Student: The target is a bacterial DUF1579 domain-containing protein.

Target sequence: MSADPDLADLKSDARFAKILEEVTRNQKPCANTTENRQFDFWLGEWRVVTTQGETPAGDSKIELILGDCVIQENWTSGGNVGYSGKSYNIYNAALKRWEQYWVDNAGGNIFFYGGLKDGVMDYWTDEIPQPDGKKLKRRLQFIKLSPDTVRQFSRGSNDDGKTWFVEYDFTYNRKK

Starting minibinder sequence: MNQLQALRAFQELLSRLAAERARAGESDSYDLGGGKLIFELQMAFGEEIADREFESEEEFERFAERFLERYA

Predicted structure:
């Protein structure tokens, strides 16, 4: 009997277990990073209404994907409008900011950047050219109201932030 | 112009109207056209135009103006 197979197996198992733990840790670089968890309050399945008047707006499923590095939004508007979209939210460690890329089934897209400030995920866009020759800047905020309630508040400005109008104001109510 | 393109065009119209109200100092509320929220107007418009196409921008604009008068 050459080198005891049971002893080699035990040594290999211990070394393999340690290597597997290191590989697993290296494969999930985002799971336990404080910055990557800053937006986790939005995770879940939500019934969404307007904040004023509580008119049904739609449903959204927000989930972790890609090794917990990305928060994916999956939006479906209520009623028979047929509008839907997705977003991908990531903490950009190189720029130390949050970024969102929104896409929809009307061929639209929006890029937001910002970060968590005073308990609010606060996103902006760059200036977006408009047909009237003005430039639109959008601001999108997510405010944790409770473990089961999030406010999503969207505003626009076409005068470089001097005045703002509301685009929409939603309340996300967690589904059971 | 299909239903989804028309919905986006309507959103852009509402944004311009809301911006005009903001410049006039009238935009502290969600109200547009008699107390309707911008998004609620979009949803109602989207439902009304389900499966509809518009053959011209003029047709769309006329329809959108009549729609807003009903919700004013």
């Amino acid at each position: 009997m050459s080198a005891d197979p049971d002893l080699a197996d035990l040594k290999s198992d211990a070394r393999f277990a340690k290597i597997l733990e290191e590989v697993t840790r290296n494969q999930k670089p985002c799971a336990n990073t404080t910055e990557n968890r800053q937006f986790d309050f939005w995770l879940g399945e939500w019934r969404v209404v307007t904040t004023q008047g509580e008119t049904p707006a739609g449903d959204s499923k927000i989930e972790l994907i890609l090794g917990d590095c990305v928060i994916q939004e999956n939006w479906t508007s209520g009623g028979n409008v047929g509008y839907s979209g997705k977003s991908y939210n990531i903490y950009n460690a190189a720029l130390k900011r949050w970024e969102q890329y929104w896409v929809d089934n009307a061929g639209g897209n929006i890029f937001f950047y910002g970060g968590l400030k005073d308990g609010v995920m606060d996103y902006w866009t760059d200036e977006i050219p408009q047909p009237d020759g003005k430039k639109l800047k959008r601001r999108l905020q997510f405010i944790k109201l409770s473990p089961d309630t999030v406010r999503q508040f969207s505003r626009g400005s076409n005068d470089d932030g001097k005045t703002w109008f509301v685009e929409y104001d939603f309340t996300y109510n967690r589904k059971k | 112009m299909n239903q989804l393109q028309a919905l986006r065009a309507f959103q852009e119209l509402l944004s311009r109207l809301a911006a005009e109200r903001a410049r006039a100092g009238e935009s502290d509320s969600y109200d547009l056209g008699g107390g309707k929220l911008i998004f609620e107007l979009q949803m109602a418009f989207g439902e009304e135009i389900a499966d509809r196409e518009f053959e011209s921008e003029e047709e769309f604009e006329r329809f959108a103006e009549r729609f807003l008068e009903r919700y004013a």

Tutor: All structures and effects on binding here are computed, and none is measured in an experiment.

Student: The first trial changes the binder by p.Arg8Glu, p.Arg23Asp, p.Tyr30Ser and p.Met43Phe. What happens?

Tutor: Predicted binding is far weaker, and no reliable complex emerges. In the starting binder, Arg8 hydrogen-bonds to the backbone of target Ala106, Arg23 hydrogen-bonds to target Asn158, Tyr30 grazes target Val166, and Met43 rests on target Val81. With these changing together, no single replacement can be blamed.

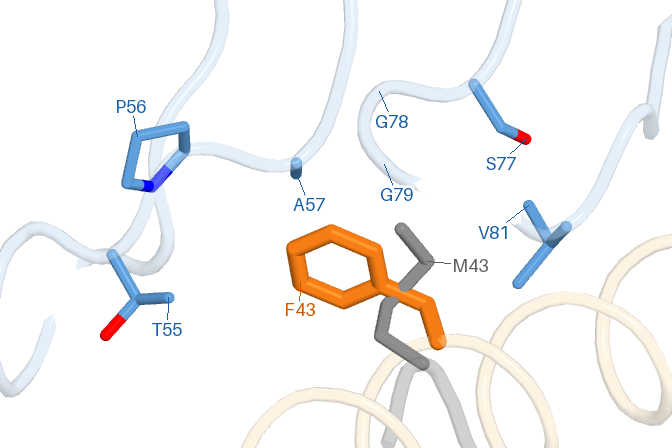
Position 43 in p.Met43Phe near target Ser77, Gly78 and Val81, with the old side chain gray, the new one orange and target residues blue. In every panel, a dashed line is a polar contact in that particular model; some don't hold up in repeat predictions, and the text doesn't count them.

Student: What about p.Glu40Phe alone?

Tutor: It is predicted to be severely damaging. Glu40, in the binder's second helix, only brushes target Thr55, so lost contact hardly explains why the placement becomes uncertain. A bulky, nonpolar ring may suit this polar spot poorly.

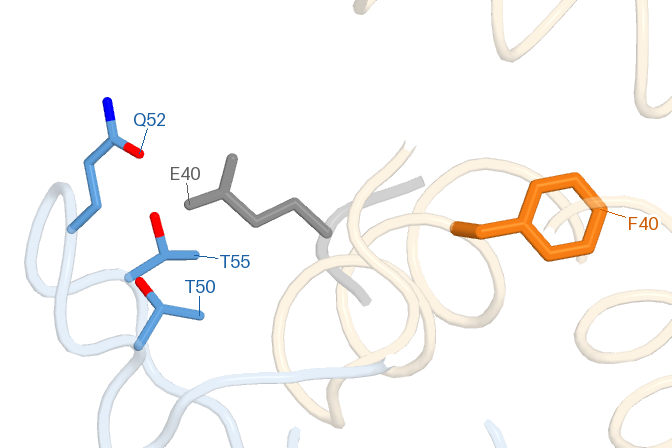
Replacement p.Glu40Phe, overlaid on the earlier pose, near target Thr50, Gln52 and Thr55.

Student: And p.Arg8Asn, in the first helix?

Tutor: That is expected to reduce affinity sharply, leaving no dependable pose. Arg8 lies against target Ala106 and donates a hydrogen bond to its backbone. Asparagine can donate too, but is probably too short to reach.

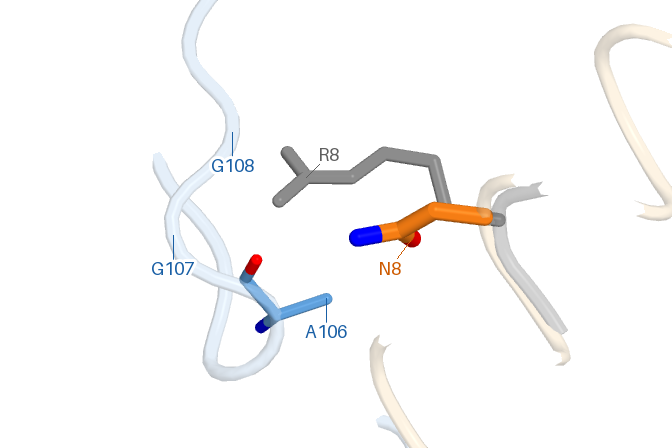
Replacement p.Arg8Asn, overlaid on the earlier pose, near target Ala106, Gly107 and Gly108.

Student: How does p.Glu47Asp fare?

Tutor: It is predicted to strengthen binding. Glu47, in the second helix, skims the target loop from Gly79 to Val81, whereas Asp47 hydrogen-bonds to target Asn80, including its backbone. The shorter side chain seems to position the same charge better. Target Val81 also loses binder Met43 and gains binder Gln3, Leu4 and Leu7. This variant becomes the parent sequence, on which further replacements are made.

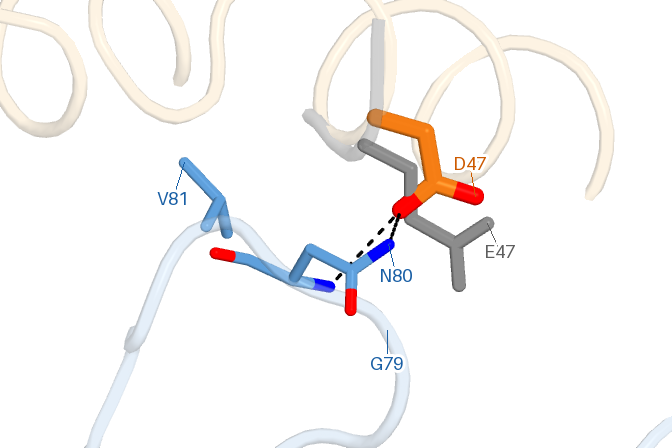
Replacement p.Glu47Asp beside target Gly79, Asn80 and Val81.

Student: What comes of p.Gln3Lys, p.Leu4Phe, p.Ala18Pro and p.Ala19Gly together?

Tutor: Predicted binding falls steeply, with no convincing placement. In the parent, Gln3 touches target Val81, Leu4 nestles among target Val81, Tyr83, Asn105 and Ala106, and both alanines lie on target Phe165. Proline and glycine tend to destabilize helices, which may contribute, but the effects cannot be separated.

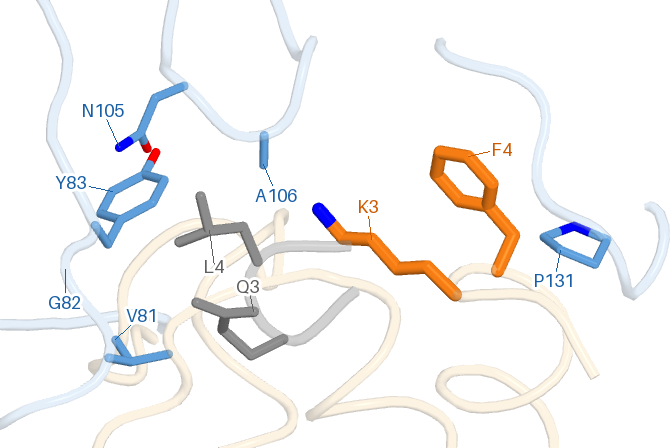
Replacements p.Leu4Phe and p.Gln3Lys, overlaid on the earlier pose, near target Val81, Tyr83 and Ala106.

Student: Suppose the only replacement is p.Ala19Val.

Tutor: It is predicted to be highly damaging, and the binder has no well-defined pose. Ala19 sets its methyl group against target Phe165. Valine branches close to the backbone, so it may crowd that ring, and it also suits helices less well.

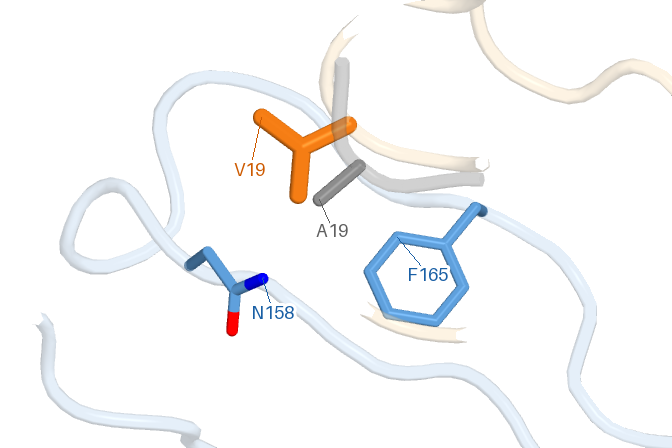
Replacement p.Ala19Val beside target Asn158 and Phe165.

Student: What about p.Ala22Gly, p.Glu40Val, p.Asp47Tyr and p.Ala50Gln?

Tutor: The set is expected to reduce affinity greatly, giving no trustworthy complex. In this parent, Ala22 grazes target Phe165 and its neighbors, Glu40 hydrogen-bonds to target Thr55, and Asp47 and Ala50 engage target Asn80. Removing both carboxylates could cost their hydrogen bonds, though neither change is isolated.

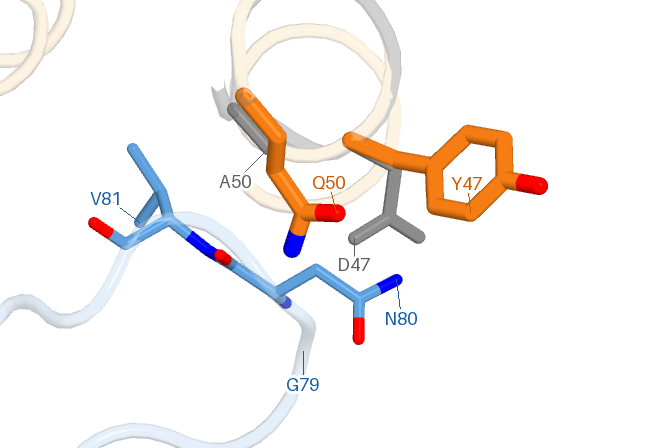
Replacements p.Asp47Tyr and p.Ala50Gln, overlaid on the earlier pose, near target Gly79, Asn80 and Val81.

Student: How about p.Gln3Pro, p.Leu7Phe, p.Ser29Pro and p.Phe63Tyr?

Tutor: Predicted binding is stronger, and this becomes the parent sequence. Phe7 covers target Val81 and Tyr83, as leucine did, but offers a broader, aromatic surface. Pro3 has less contact with target Val81 than glutamine had, Pro29 gives up serine's contact with target Phe165, and position 63 stays off the interface. Other contacts shift too, including new packing of binder Asp47 on target Asn80. Phe7 is a plausible contributor, but the gain belongs to the group.

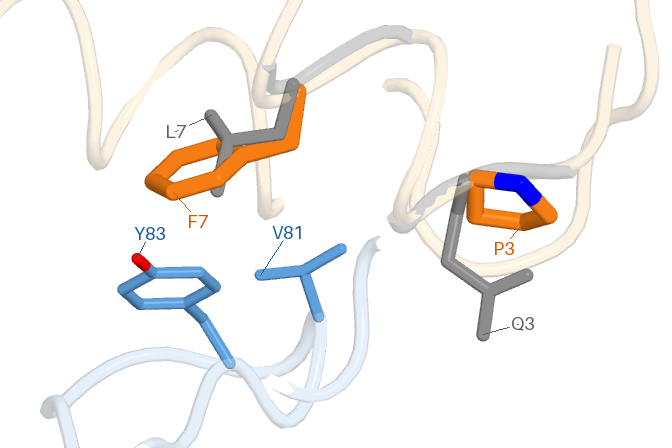
Replacements p.Leu7Phe and p.Gln3Pro beside target Val81 and Tyr83.

Student: What do p.Phe7Leu, p.Arg8Ala and p.Ala19Glu do?

Tutor: They are predicted to weaken binding drastically, and the pose becomes unreliable. The parent has Phe7 on target Val81 and Tyr83, Arg8 hydrogen-bonded to the backbone of target Gly107, and Ala19 on target Phe165. Shrinking the first two and putting a charge against that ring could each be costly.

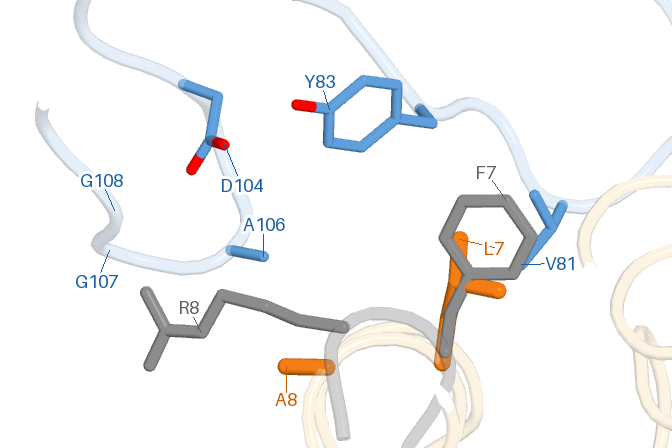
Replacements p.Arg8Ala and p.Phe7Leu near target Val81, Tyr83, Ala106 and Gly107.

Student: And p.Leu37Thr, in a binder loop?

Tutor: It is predicted to be advantageous and joins the parent sequence. Neither the old leucine nor the new threonine holds a lasting target contact, so the effect looks indirect, perhaps through loop shape. Binder Pro29 now packs on target Val166 and forms a backbone-to-backbone hydrogen bond with it, while binder Tyr30 settles on target Asp169. In exchange, binder Lys36 leaves target Gly53, Glu40 loses its bond to target Thr55, and Asp47 keeps only its backbone bond and packing with target Asn80.

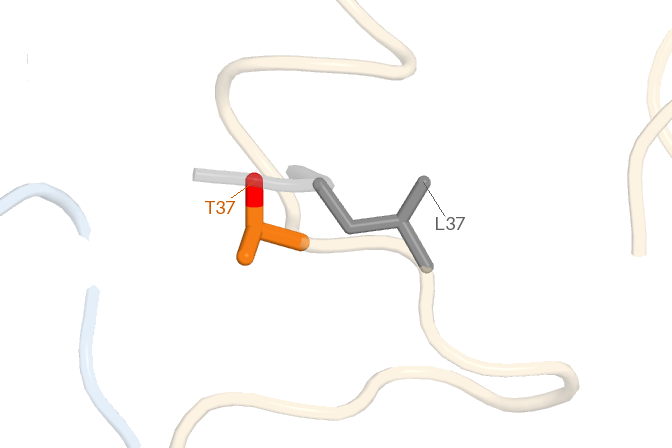
Replacement p.Leu37Thr, with no target residue close enough to be drawn.

Student: What does p.Ala19Gly do by itself?

Tutor: Predicted binding is weaker. Ala19 fits against target Asn158 and Phe165, which glycine scarcely reaches. Binder Pro29 also loses its hold on target Val166, and binder Tyr30 its hydrogen bond to target Arg151. The methyl group probably fills a small space and steadies the helix.

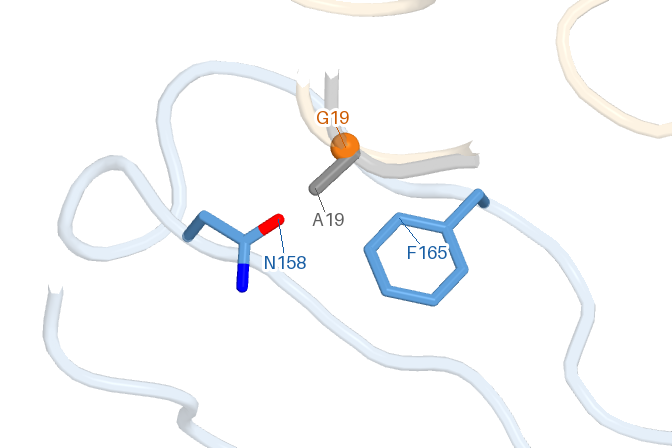
Replacement p.Ala19Gly beside target Asn158 and Phe165.

Student: And if p.Ala19Gly comes with p.Ser15Ile, p.Ala22Val and p.Arg23Ala?

Tutor: The combination is predicted to be tolerated, with little net change, so the parent sequence stays. Gly19 again makes scant contact, but Ile15 spans target Phe165 and Glu167, where serine met only the ring, and Val22 reaches that ring too. Ala23 abandons arginine's contacts with target Asn158 and Asp159, while removing a positive charge near target Lys134. The added nonpolar packing may offset the glycine, but no individual rescue is established.

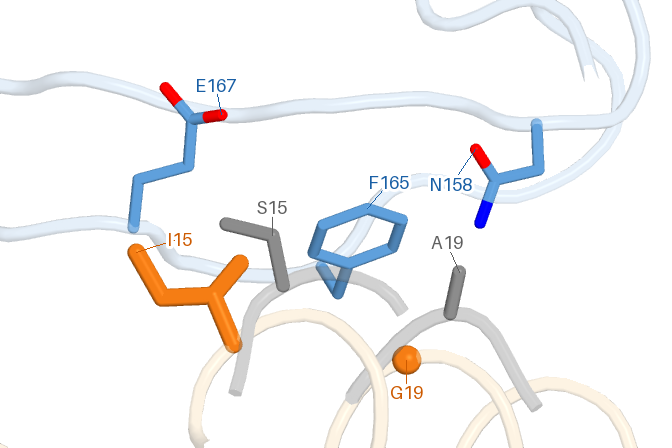
Replacements p.Ser15Ile and p.Ala19Gly near target Asn158, Phe165 and Glu167.

Student: What follows from p.Leu4Ala, p.Arg8Glu, p.Tyr30Asp and p.Asp47Ser?

Tutor: Expected affinity drops heavily, with no credible pose. The parent uses Leu4 around target Val81 and Tyr83, Arg8 at target Ala106, and Asp47 at target Asn80. Its Tyr30 lies across target Gln52 and Val166 and hydrogen-bonds to target Arg151 and Asp169. Aspartate there would lose the ring and might repel target Asp169, although any of these replacements could matter.

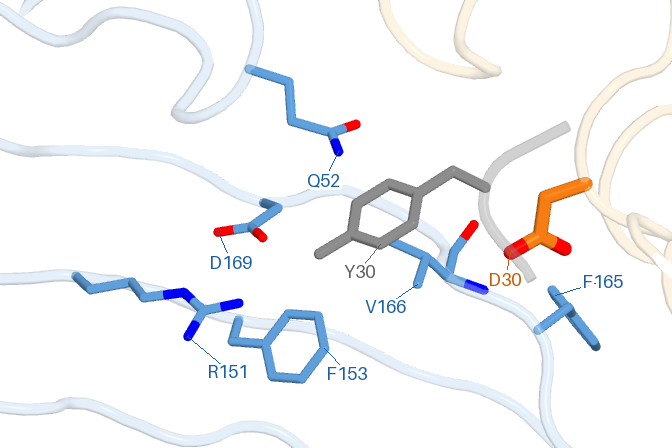
Replacement p.Tyr30Asp, overlaid on the earlier pose, near target Gln52, Arg151, Val166 and Asp169.

Student: What about p.Ala19Met?

Tutor: It is predicted to weaken binding greatly. Methionine still touches target Phe165 but loses alanine's contact with target Asn158. Binder Arg23 stops packing on target Asp159, and binder Pro29 parts from target Val166. Taken with valine and glycine, this suggests a space sized for alanine, where more bulk disturbs the neighbors and less leaves a gap.

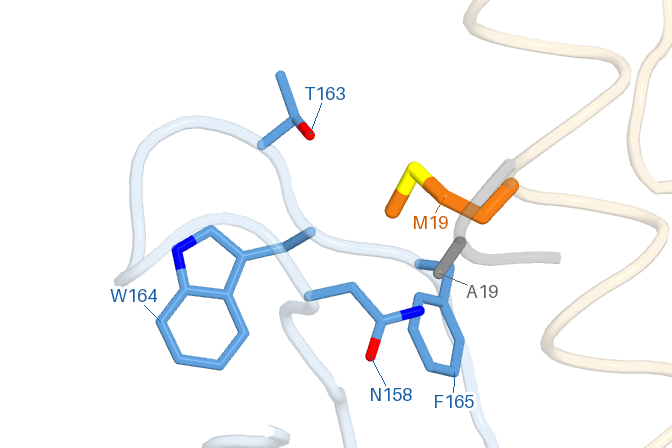
Replacement p.Ala19Met near target Asn158, Trp164 and Phe165.

Student: How do p.Arg8Lys, p.Arg16Val and p.Phe39Ile fare?

Tutor: Predicted binding is much weaker. Lys8 meets target Tyr83 instead of Ala106, and Val16 lacks arginine's contact with target Pro131. Ile39 keeps target Thr50 and Phe170 but misses Ala57, which the ring also covered. Binder Ala18 and Arg23 lose contacts as well, and new hydrogen bonds from binder Tyr30 and Glu40 apparently fail to compensate. The share of each replacement is unknown.

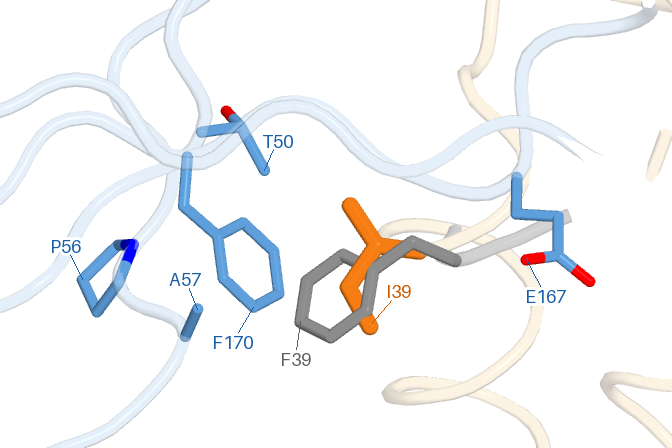
Replacement p.Phe39Ile near target Thr50, Ala57 and Phe170.

Student: And p.Phe7Leu on its own?

Tutor: It is predicted to be strongly damaging. Phenylalanine spans target Val81 and Tyr83, whereas leucine now reaches only Val81, and binder Pro29 stops packing on target Val166. Leucine did touch both in an earlier parent, so the surroundings matter, but in this one the aromatic ring appears important for reaching target Tyr83.

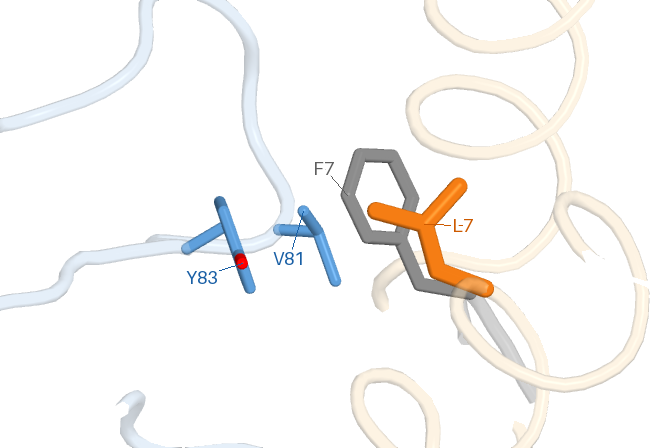
Replacement p.Phe7Leu beside target Val81 and Tyr83.

Student: What about p.Ala22Ile, p.Gly33Leu and p.Met43Gln?

Tutor: Together they are expected to enhance affinity, and they are kept. Ile22 packs on target Thr163 and Phe165, where alanine only brushed Thr163 and Trp164. Gln43 exchanges methionine's packing on target Gly78 for a hydrogen bond to its backbone, a natural use of an amide. Loop position 33 has no persistent target contact either way. Packing is lost between binder Arg23 and target Lys134, and between binder Pro29 and target Val166. Both Ile22 and Gln43 could help, but neither is isolated.

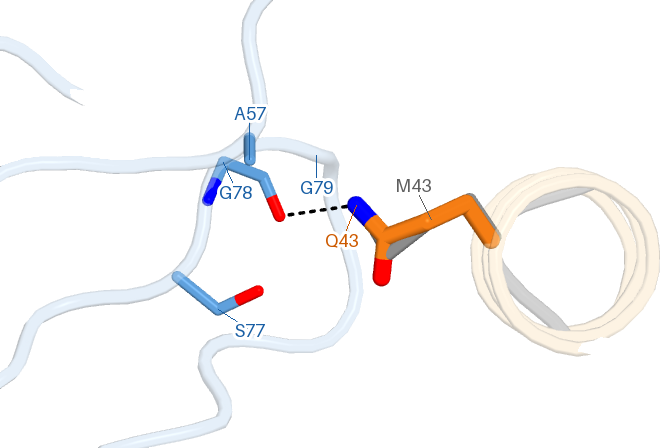
Replacement p.Met43Gln near target Ser77, Gly78 and Gly79.

Student: Which design comes out best overall?

Tutor: This newest parent sequence, with a confidently modelled interface and far stronger predicted binding than the start. It carries p.Gln3Pro, p.Leu7Phe, p.Ala22Ile, p.Ser29Pro, p.Gly33Leu, p.Leu37Thr, p.Met43Gln, p.Glu47Asp and p.Phe63Tyr.

Final sequence: MNPLQAFRAFQELLSRLAAERIRAGESDPYDLLGGKTIFELQQAFGDEIADREFESEEEFERYAERFLERYA

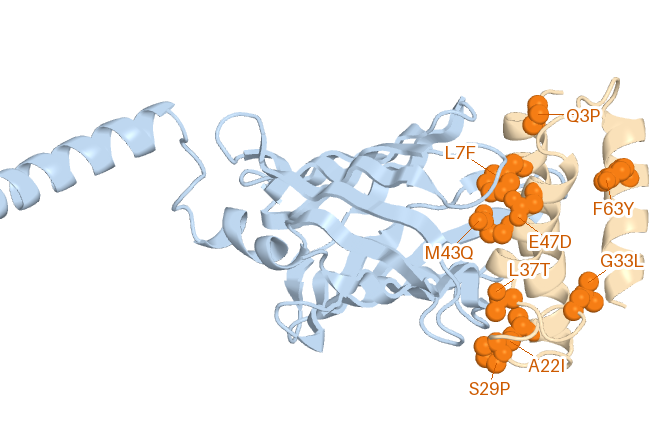
The whole final complex, with the target pale blue, the binder pale orange and side chains that differ from the start as orange spheres.

Student: So what does this target want from a binder?

Tutor: The predictions favor a first helix that covers two patches. Around target Val81, Tyr83 and Ala106, they favor nonpolar Leu4, aromatic Phe7 and a long Arg8 that reaches the target backbone. Around target Phe165, they favor a small Ala19, flanked by binder Ser15 and Ala18, with room for a larger nonpolar residue such as Ile22. Nearby, binder Arg23 bonds to target Asn158 and forms a salt bridge with target Asp159.

Beyond that helix, the favored design sets aromatic Tyr30 against target Val166 and Asp169, and Phe39 against target Thr50, Ala57 and Phe170, though neither is varied alone. Polar Gln43 and the short, acidic Asp47 bond to the backbone of target Gly78 and Asn80. Threonine is preferred to leucine at binder position 37, apparently indirectly.

The clearest things to avoid, by these predictions, are leucine in place of Phe7, asparagine in place of Arg8, phenylalanine at binder position 40, and extra bulk or an uncompensated glycine at binder position 19.